User: The target is a bacterial tautomerase.

Target sequence: MPLLYVDLVEGRSALEVRALLDAIHDAVVEAFGVPERDRYQVVRTHPAHEIVTLDTGLGIDRSSRQVVLHVVSRRRPRELKQKFYELLASRLADRCGLDPADLIVAVTENDDEDWSFGLGRAQFLTGELK

Starting binder: SYEADLEEFLSVQKGGRVPKNNIKGFVIVIAYYAAKARVSEERVKRILAEIRREIARRLKPYAGQESISKEEARRVIRALFAKLEELLQ

All structures and binding outcomes here are computed, not measured.

The first trial changes the binder's Glu8 to Tyr, Phe9 to Pro and Tyr32 to Phe. What happens?

Model: Glu8, in helix 1, rests against target Ser13 and hydrogen-bonds to the Ala14 backbone. Phe9 only grazes the target, and Tyr32, in helix 2, lies against target Leu15. The variant ranks about level with the start, which is kept. The pose shifts: Tyr8 retains only the Ser13 contact, Phe32 meets target Arg95, and binder Phe26 engages target Glu16. Gains and losses may cancel.

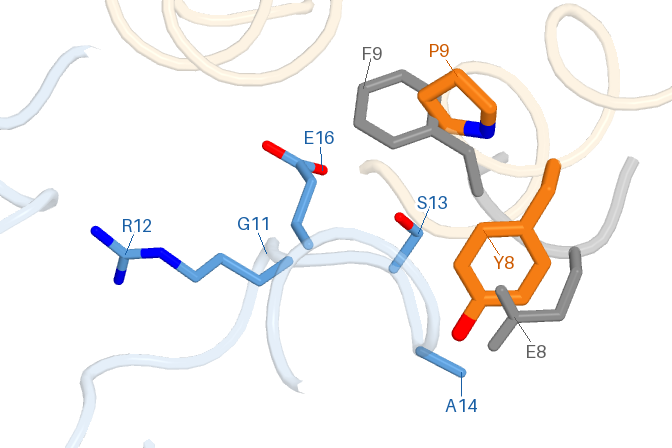
Glu8 to Tyr and Phe9 to Pro near target Ser13, Ala14 and Glu16, with old side chains gray, new ones orange and target residues blue. Dashes in these pictures mark polar contacts in a single prediction; the text follows the consensus of the predictions, so the two can differ.

User: What about Asn22 to Ser with Tyr32 to Asn?

Model: Asn22, in helix 2, touches target Gly11 and hydrogen-bonds to Arg65, while Tyr32 covers target Leu15. This pair scores far below the start. No reliable binding arrangement emerges, perhaps because both shorter side chains offer too little surface.

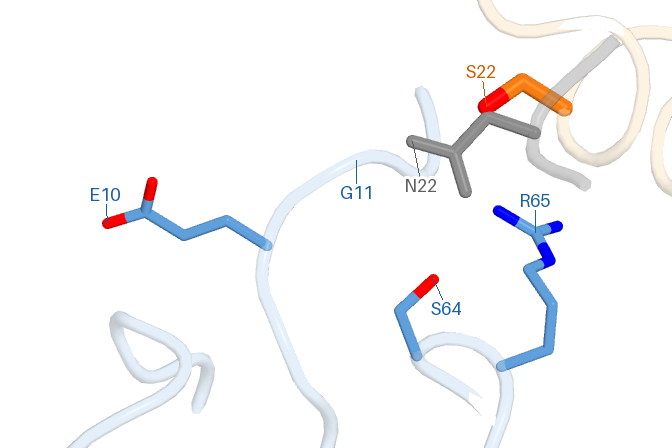
Asn22 to Ser beside target Gly11 and Arg65.

User: Next come Val12 to Asp, Gly25 to Thr and Ile28 to Arg.

Model: Val12 sits against target Gly11, Gly25 skims Glu16 and Arg65, and Ile28 contacts Glu16, Ala19 and Cys96. The result ranks far worse than the start, and its placement is uncertain. Putting charges at two nonpolar contacts could be costly, as could crowding at position 25.

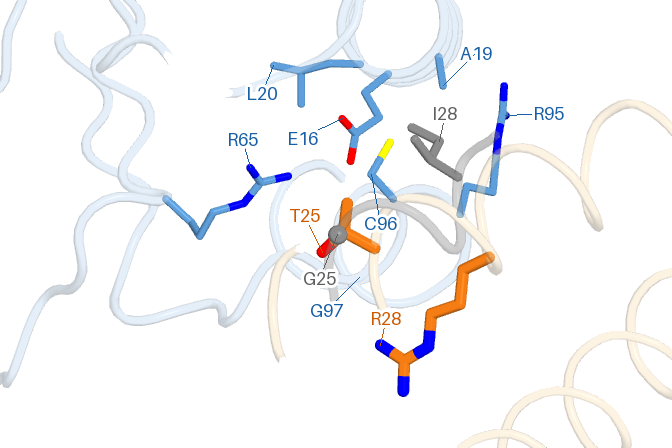
Ile28 to Arg and Gly25 to Thr near target Glu16, Ala19 and Cys96.

User: How do Asp5 to Ser, Asn22 to Leu and Tyr32 to Ile fare?

Model: Asp5 and Tyr32 both touch target Leu15, and Asn22 bonds to target Arg65. The variant scores above the start and becomes the best design so far. Ser5 has no lasting contact, Leu22 keeps target Gly11 but loses the hydrogen bond, and Ile32 meets target Arg95. Binder Phe26 now lies against target Glu16 and bonds to it through its own backbone, which may help offset the losses.

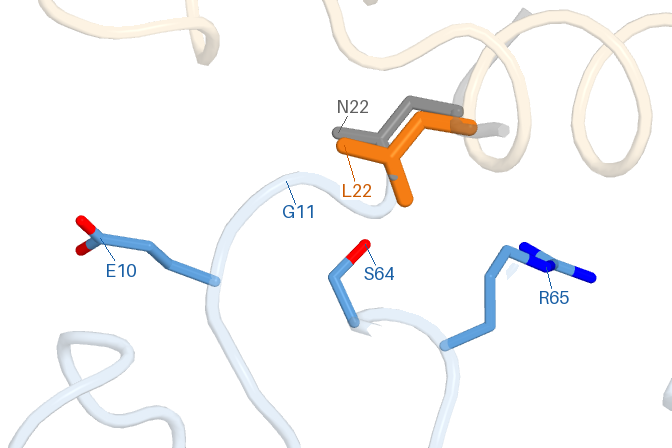
Asn22 to Leu beside target Gly11 and Arg65.

User: From there, what of Asn21 to Met, Val29 to Ala and Leu48 to Tyr?

Model: Asn21 leans on target Arg65, and Val29 nestles among Leu15, Glu16 and Cys96. Leu48, in helix 3, makes no consistent target contact. These changes rank far worse than the best design so far, leaving no dependable pose. Trimming Val29 may open a central gap, though the other changes could contribute.

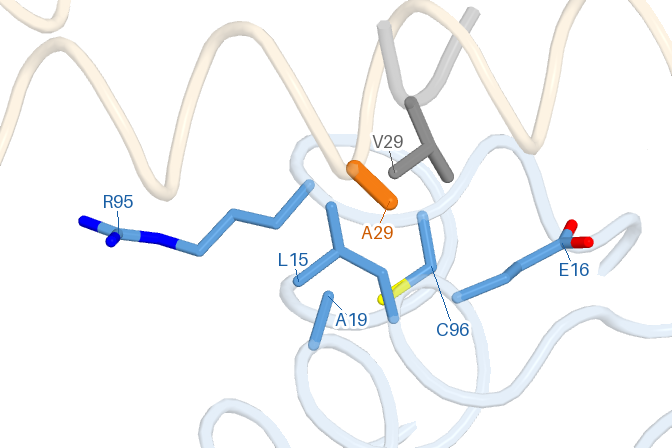
Val29 to Ala among target Leu15, Glu16 and Cys96.

User: And Glu8 to Asp, Leu48 to Lys and Arg52 to Leu?

Model: Glu8 holds target Ser13 and Ala14, Leu48 has no regular partner, and Arg52 brushes target Ala93 and Gly97. This set scores below the best design so far. Asp8 keeps the Ala14 bond but loses Ser13, and Leu52 falls out of contact. Lys48 gains a salt bridge and a hydrogen bond with target Asp94, apparently too little to compensate.

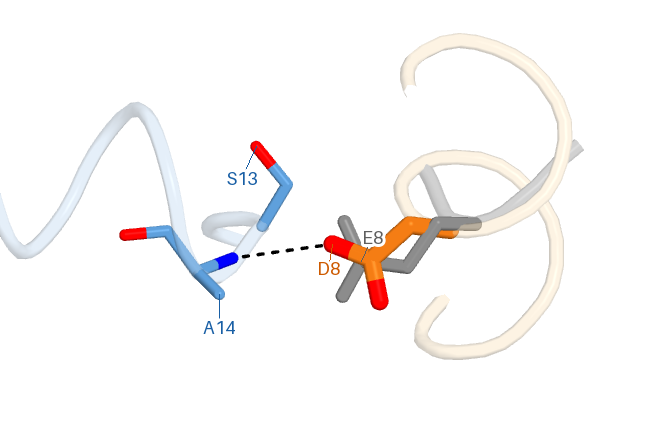
Glu8 to Asp beside target Ser13 and Ala14.

User: Suppose we change Glu8 to Trp, Phe9 to Leu and Leu22 to Phe.

Model: Glu8 bonds to target Ala14, Phe9 lightly touches Gly11, Ser13 and Glu16, and Leu22 rests on Gly11. The ranking is far worse than for the best design so far, with no trustworthy placement. Since the variant with Tyr8 held level, a ring at position 8 is an incomplete explanation.

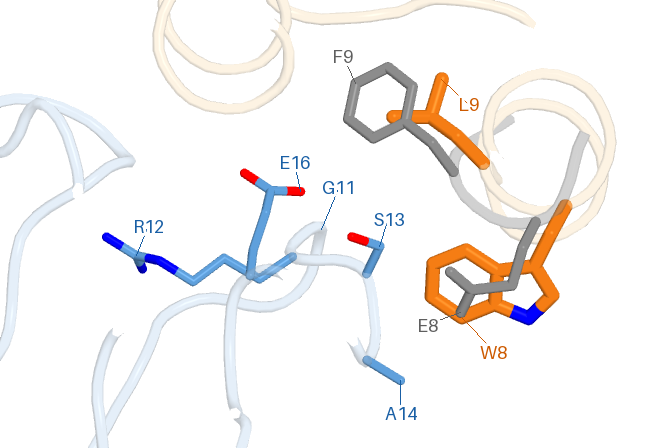
Glu8 to Trp and Phe9 to Leu, overlaid on the earlier design's pose near target Ser13, Ala14 and Glu16.

User: What about Glu8 to Asn with Lys36 to Thr?

Model: Glu8 contacts target Ser13 and Ala14, whereas Lys36 has no stable target partner. The pair falls far below the best design so far, and its pose is unresolved. Asparagine lacks glutamate's reach and charge, but threonine might also weaken helix 2.

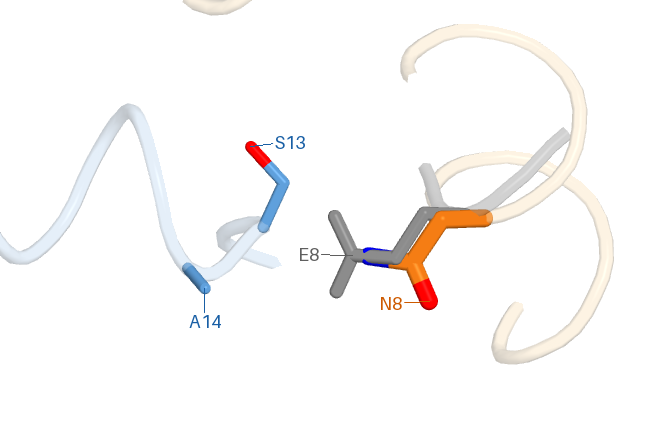
Glu8 to Asn, overlaid on the earlier design's pose beside target Ser13 and Ala14.

User: Now Ser5 to Asp and Ile32 to Tyr?

Model: Ser5 makes no persistent contact, and Ile32 touches target Arg95. The variant ranks better and takes over as the best design so far. Asp5 regains target Leu15, while Tyr32 both lies against Arg95 and hydrogen-bonds to it, probably a good use of a ring with a polar tip. Binder Phe9, Ile28 and Val29 add contacts too. Only Leu22 now differs from the start, so that change alone improves on the original.

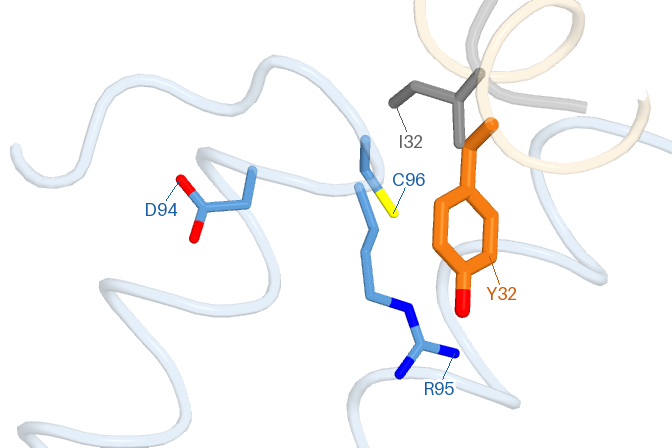
Ile32 to Tyr beside target Arg95.

User: How about Phe9 to Tyr and Phe26 to Met?

Model: Both phenylalanines press against target Glu16, and the Phe26 backbone bonds to it. The changes score far below the best design so far, without a credible pose. Methionine could make the same backbone bond, so the lost ring or the new hydroxyl at position 9 may be responsible.

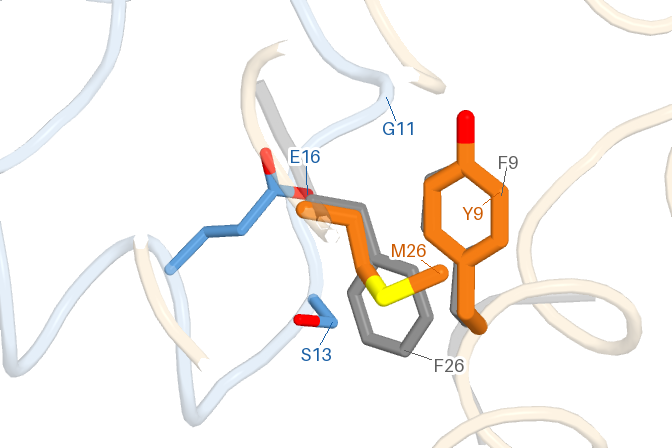
Phe26 to Met and Phe9 to Tyr around target Glu16.

User: And Glu8 to Asp with Ile28 to Leu?

Model: Glu8 still meets target Ser13 and Ala14, and Ile28 now lies against Cys96 and Gly97. This variant ranks far worse than the best design so far. Asp8 loses its hold, and Leu28 merely skims target Asp94, Arg95 and Gly97. Shorter reach and different branching seem to loosen two separate contacts.

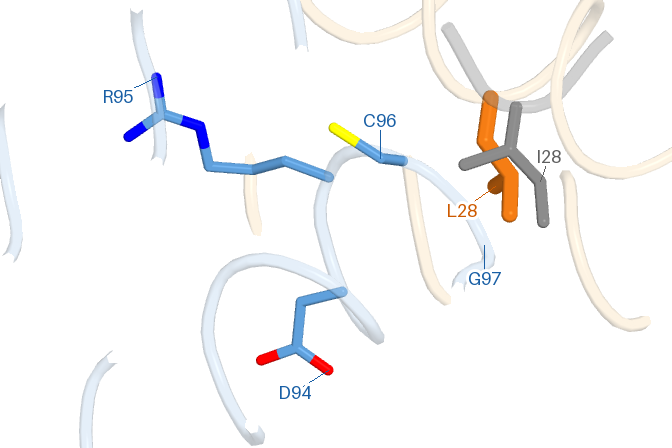
Ile28 to Leu near target Arg95, Cys96 and Gly97.

User: What follows from Glu8 to Asn, Gly25 to Asp and Tyr32 to Asn?

Model: Glu8 bonds to target Ala14, Gly25 passes close to Glu16, Arg65 and Cys96, and Tyr32 bonds to Arg95. The trio scores far below the best design so far and finds no convincing placement. Asp25 could repel Glu16, and Asn32 gives up a broad contact surface.

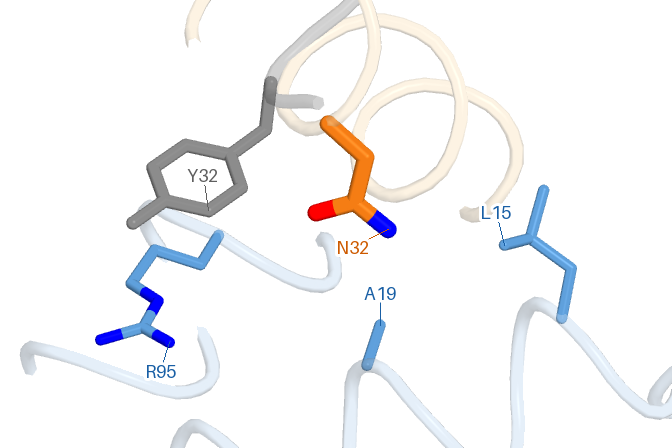
Tyr32 to Asn, overlaid on the earlier design's pose near target Leu15, Ala19 and Arg95.

User: Next are Leu22 to Asn, Ile30 to Val and Lys60 to Glu.

Model: Leu22 touches target Gly11 and Arg65, Ile30 rests on Leu15, and Lys60, in helix 3, has no steady partner on the target. This combination ranks far better and is carried forward as the best design so far. Asn22 restores the Arg65 hydrogen bond, Val30 only grazes Leu15, and Glu60 adds no contact. Binder Phe9 also loses target Glu16. The contacts do not explain so large a gain.

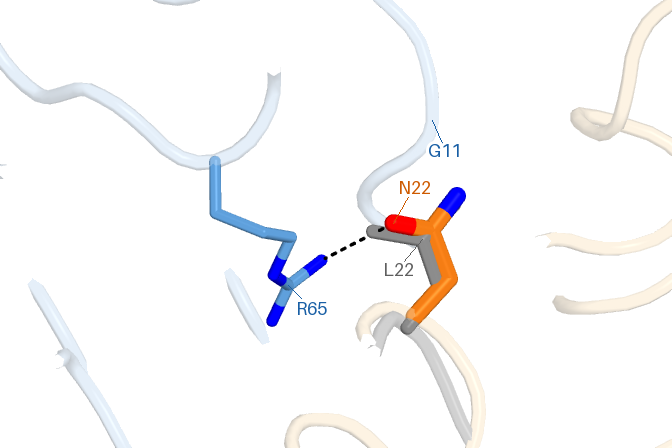
Leu22 to Asn beside target Gly11 and Arg65.

User: What about Glu8 to Arg, Lys14 to Leu and Arg52 to Met?

Model: Glu8 bonds to the target's Ala14 backbone, the loop residue Lys14 forms a salt bridge with Glu10, and Arg52 bonds to the backbones of Ala93 and Asp94. The variant scores below the best design so far. All three replacements make only glancing contact, so the lost polar interactions are the likely cause.

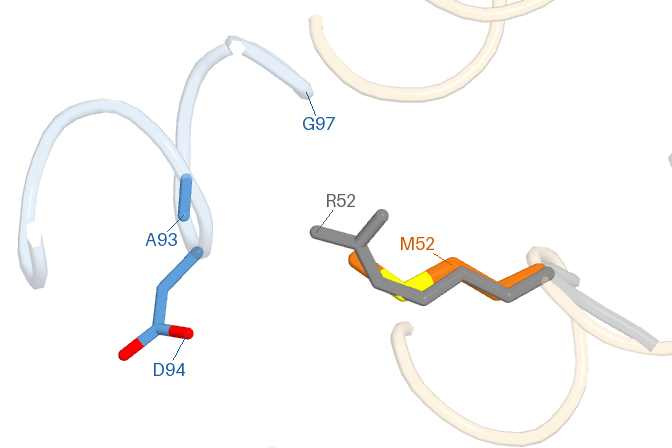
Arg52 to Met near target Ala93 and Asp94.

User: And Asn22 to Leu, Gly25 to Leu and Val30 to Thr?

Model: Asn22 bonds to target Arg65, Gly25 sits near Glu16, Arg65 and Cys96, and Val30 brushes Leu15. They rank far worse than the best design so far, with the pose left in doubt. Leu22 worked earlier, so crowding at position 25 or polarity at position 30 seems more likely.

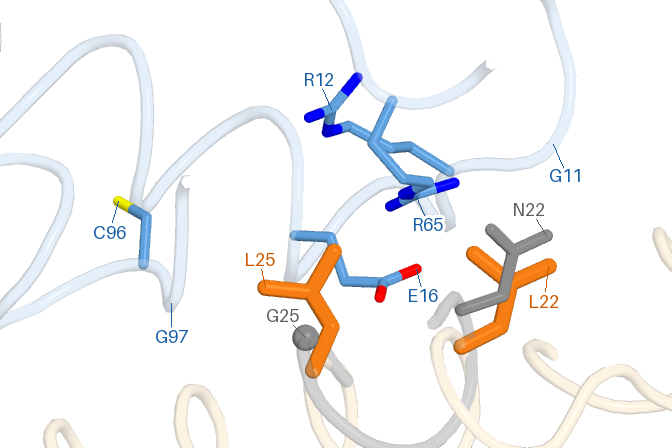
Gly25 to Leu and Asn22 to Leu near target Gly11, Glu16 and Arg65.

User: How do Val12 to His, Ile28 to Met and Val29 to Thr compare?

Model: Val12 touches target Gly11, Ile28 meets Cys96 and Gly97, and Val29 spans Leu15, Glu16, Ala19 and Cys96. The result ranks worse than the best design so far. His12 adds contacts with target Arg12 and Ser13, including a bond to the Arg12 backbone. However, Met28 and Thr29 both lose Cys96, and that nonpolar contact may matter more.

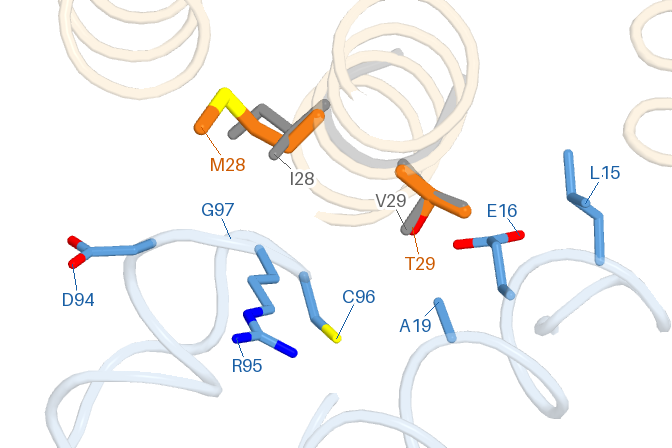
Val29 to Thr and Ile28 to Met near target Leu15, Ala19 and Cys96.

User: What about Asp5 to Leu, Gln13 to Asn and Phe26 to Arg?

Model: Asp5 touches target Leu15, Gln13 bonds to the Gly11 backbone, and Phe26 engages Glu16. The score lands far below the best design so far. Leu5 scarcely reaches Leu15, and Asn13 loses contact. Arg26 forms a salt bridge with Glu16 and bonds to Gly11, but approaches the target's positive Arg65. Binder Glu8 also loses its Ala14 bond. Repulsion and lost contacts probably outweigh the gains.

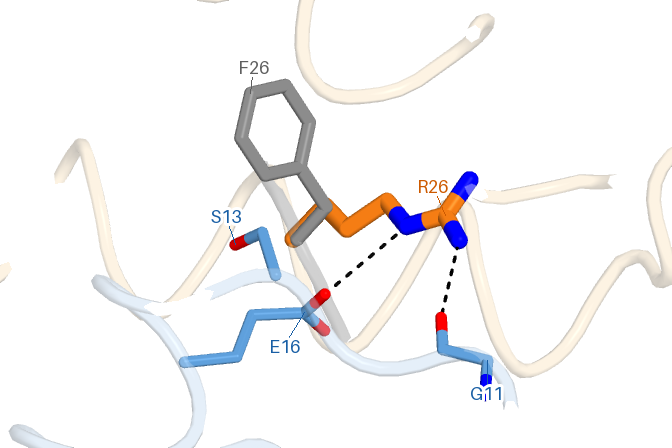
Phe26 to Arg near target Gly11, Ser13 and Glu16.

User: Which design is best overall?

Model: The one from the thirteenth trial: SYEADLEEFLSVQKGGRVPKNNIKGFVIVVAYYAAKARVSEERVKRILAEIRREIARRLEPYAGQESISKEEARRVIRALFAKLEELLQ

It ranks far better than the start, with a confidently predicted interface. Its only differences are Ile30 to Val and Lys60 to Glu. Neither was tried alone, and their effect may be indirect.

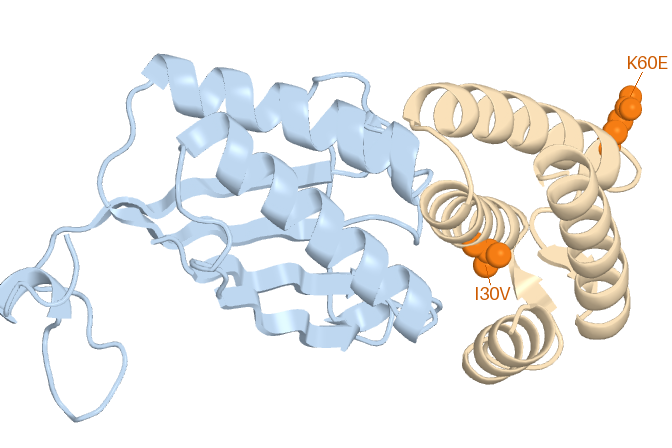
The final complex, with the target pale blue, the binder pale orange and side chains that differ from the start as orange spheres.

User: What does this target want from a binder?

Model: The predictions favor a largely nonpolar face on helix 2, with Phe26 against target Glu16, branched Ile28 and Val29 around Cys96, and Tyr32 against Arg95. Binder Tyr33 covers target Leu15 and Ala19 and bonds to Ala19 and Asp22. Asn21 and Asn22 meet target Arg65, although leucine also works at position 22.

Around that face, they favor long polar side chains: Glu8 for the target's Ala14 backbone, Gln13 for Gly11, Lys14 for Glu10, and Arg52 for Ala93 and Asp94. Asp5 and Val12 add contacts with target Leu15 and Gly11, and Val30 and Glu60 are worth keeping together.

They disfavor enlarging Gly25, replacing Phe26, Ile28 or Val29, shortening Glu8, and placing asparagine at position 32, though all these changes came with others. In these predictions, a new salt bridge or hydrogen bond often fails to repay the loss of existing contacts.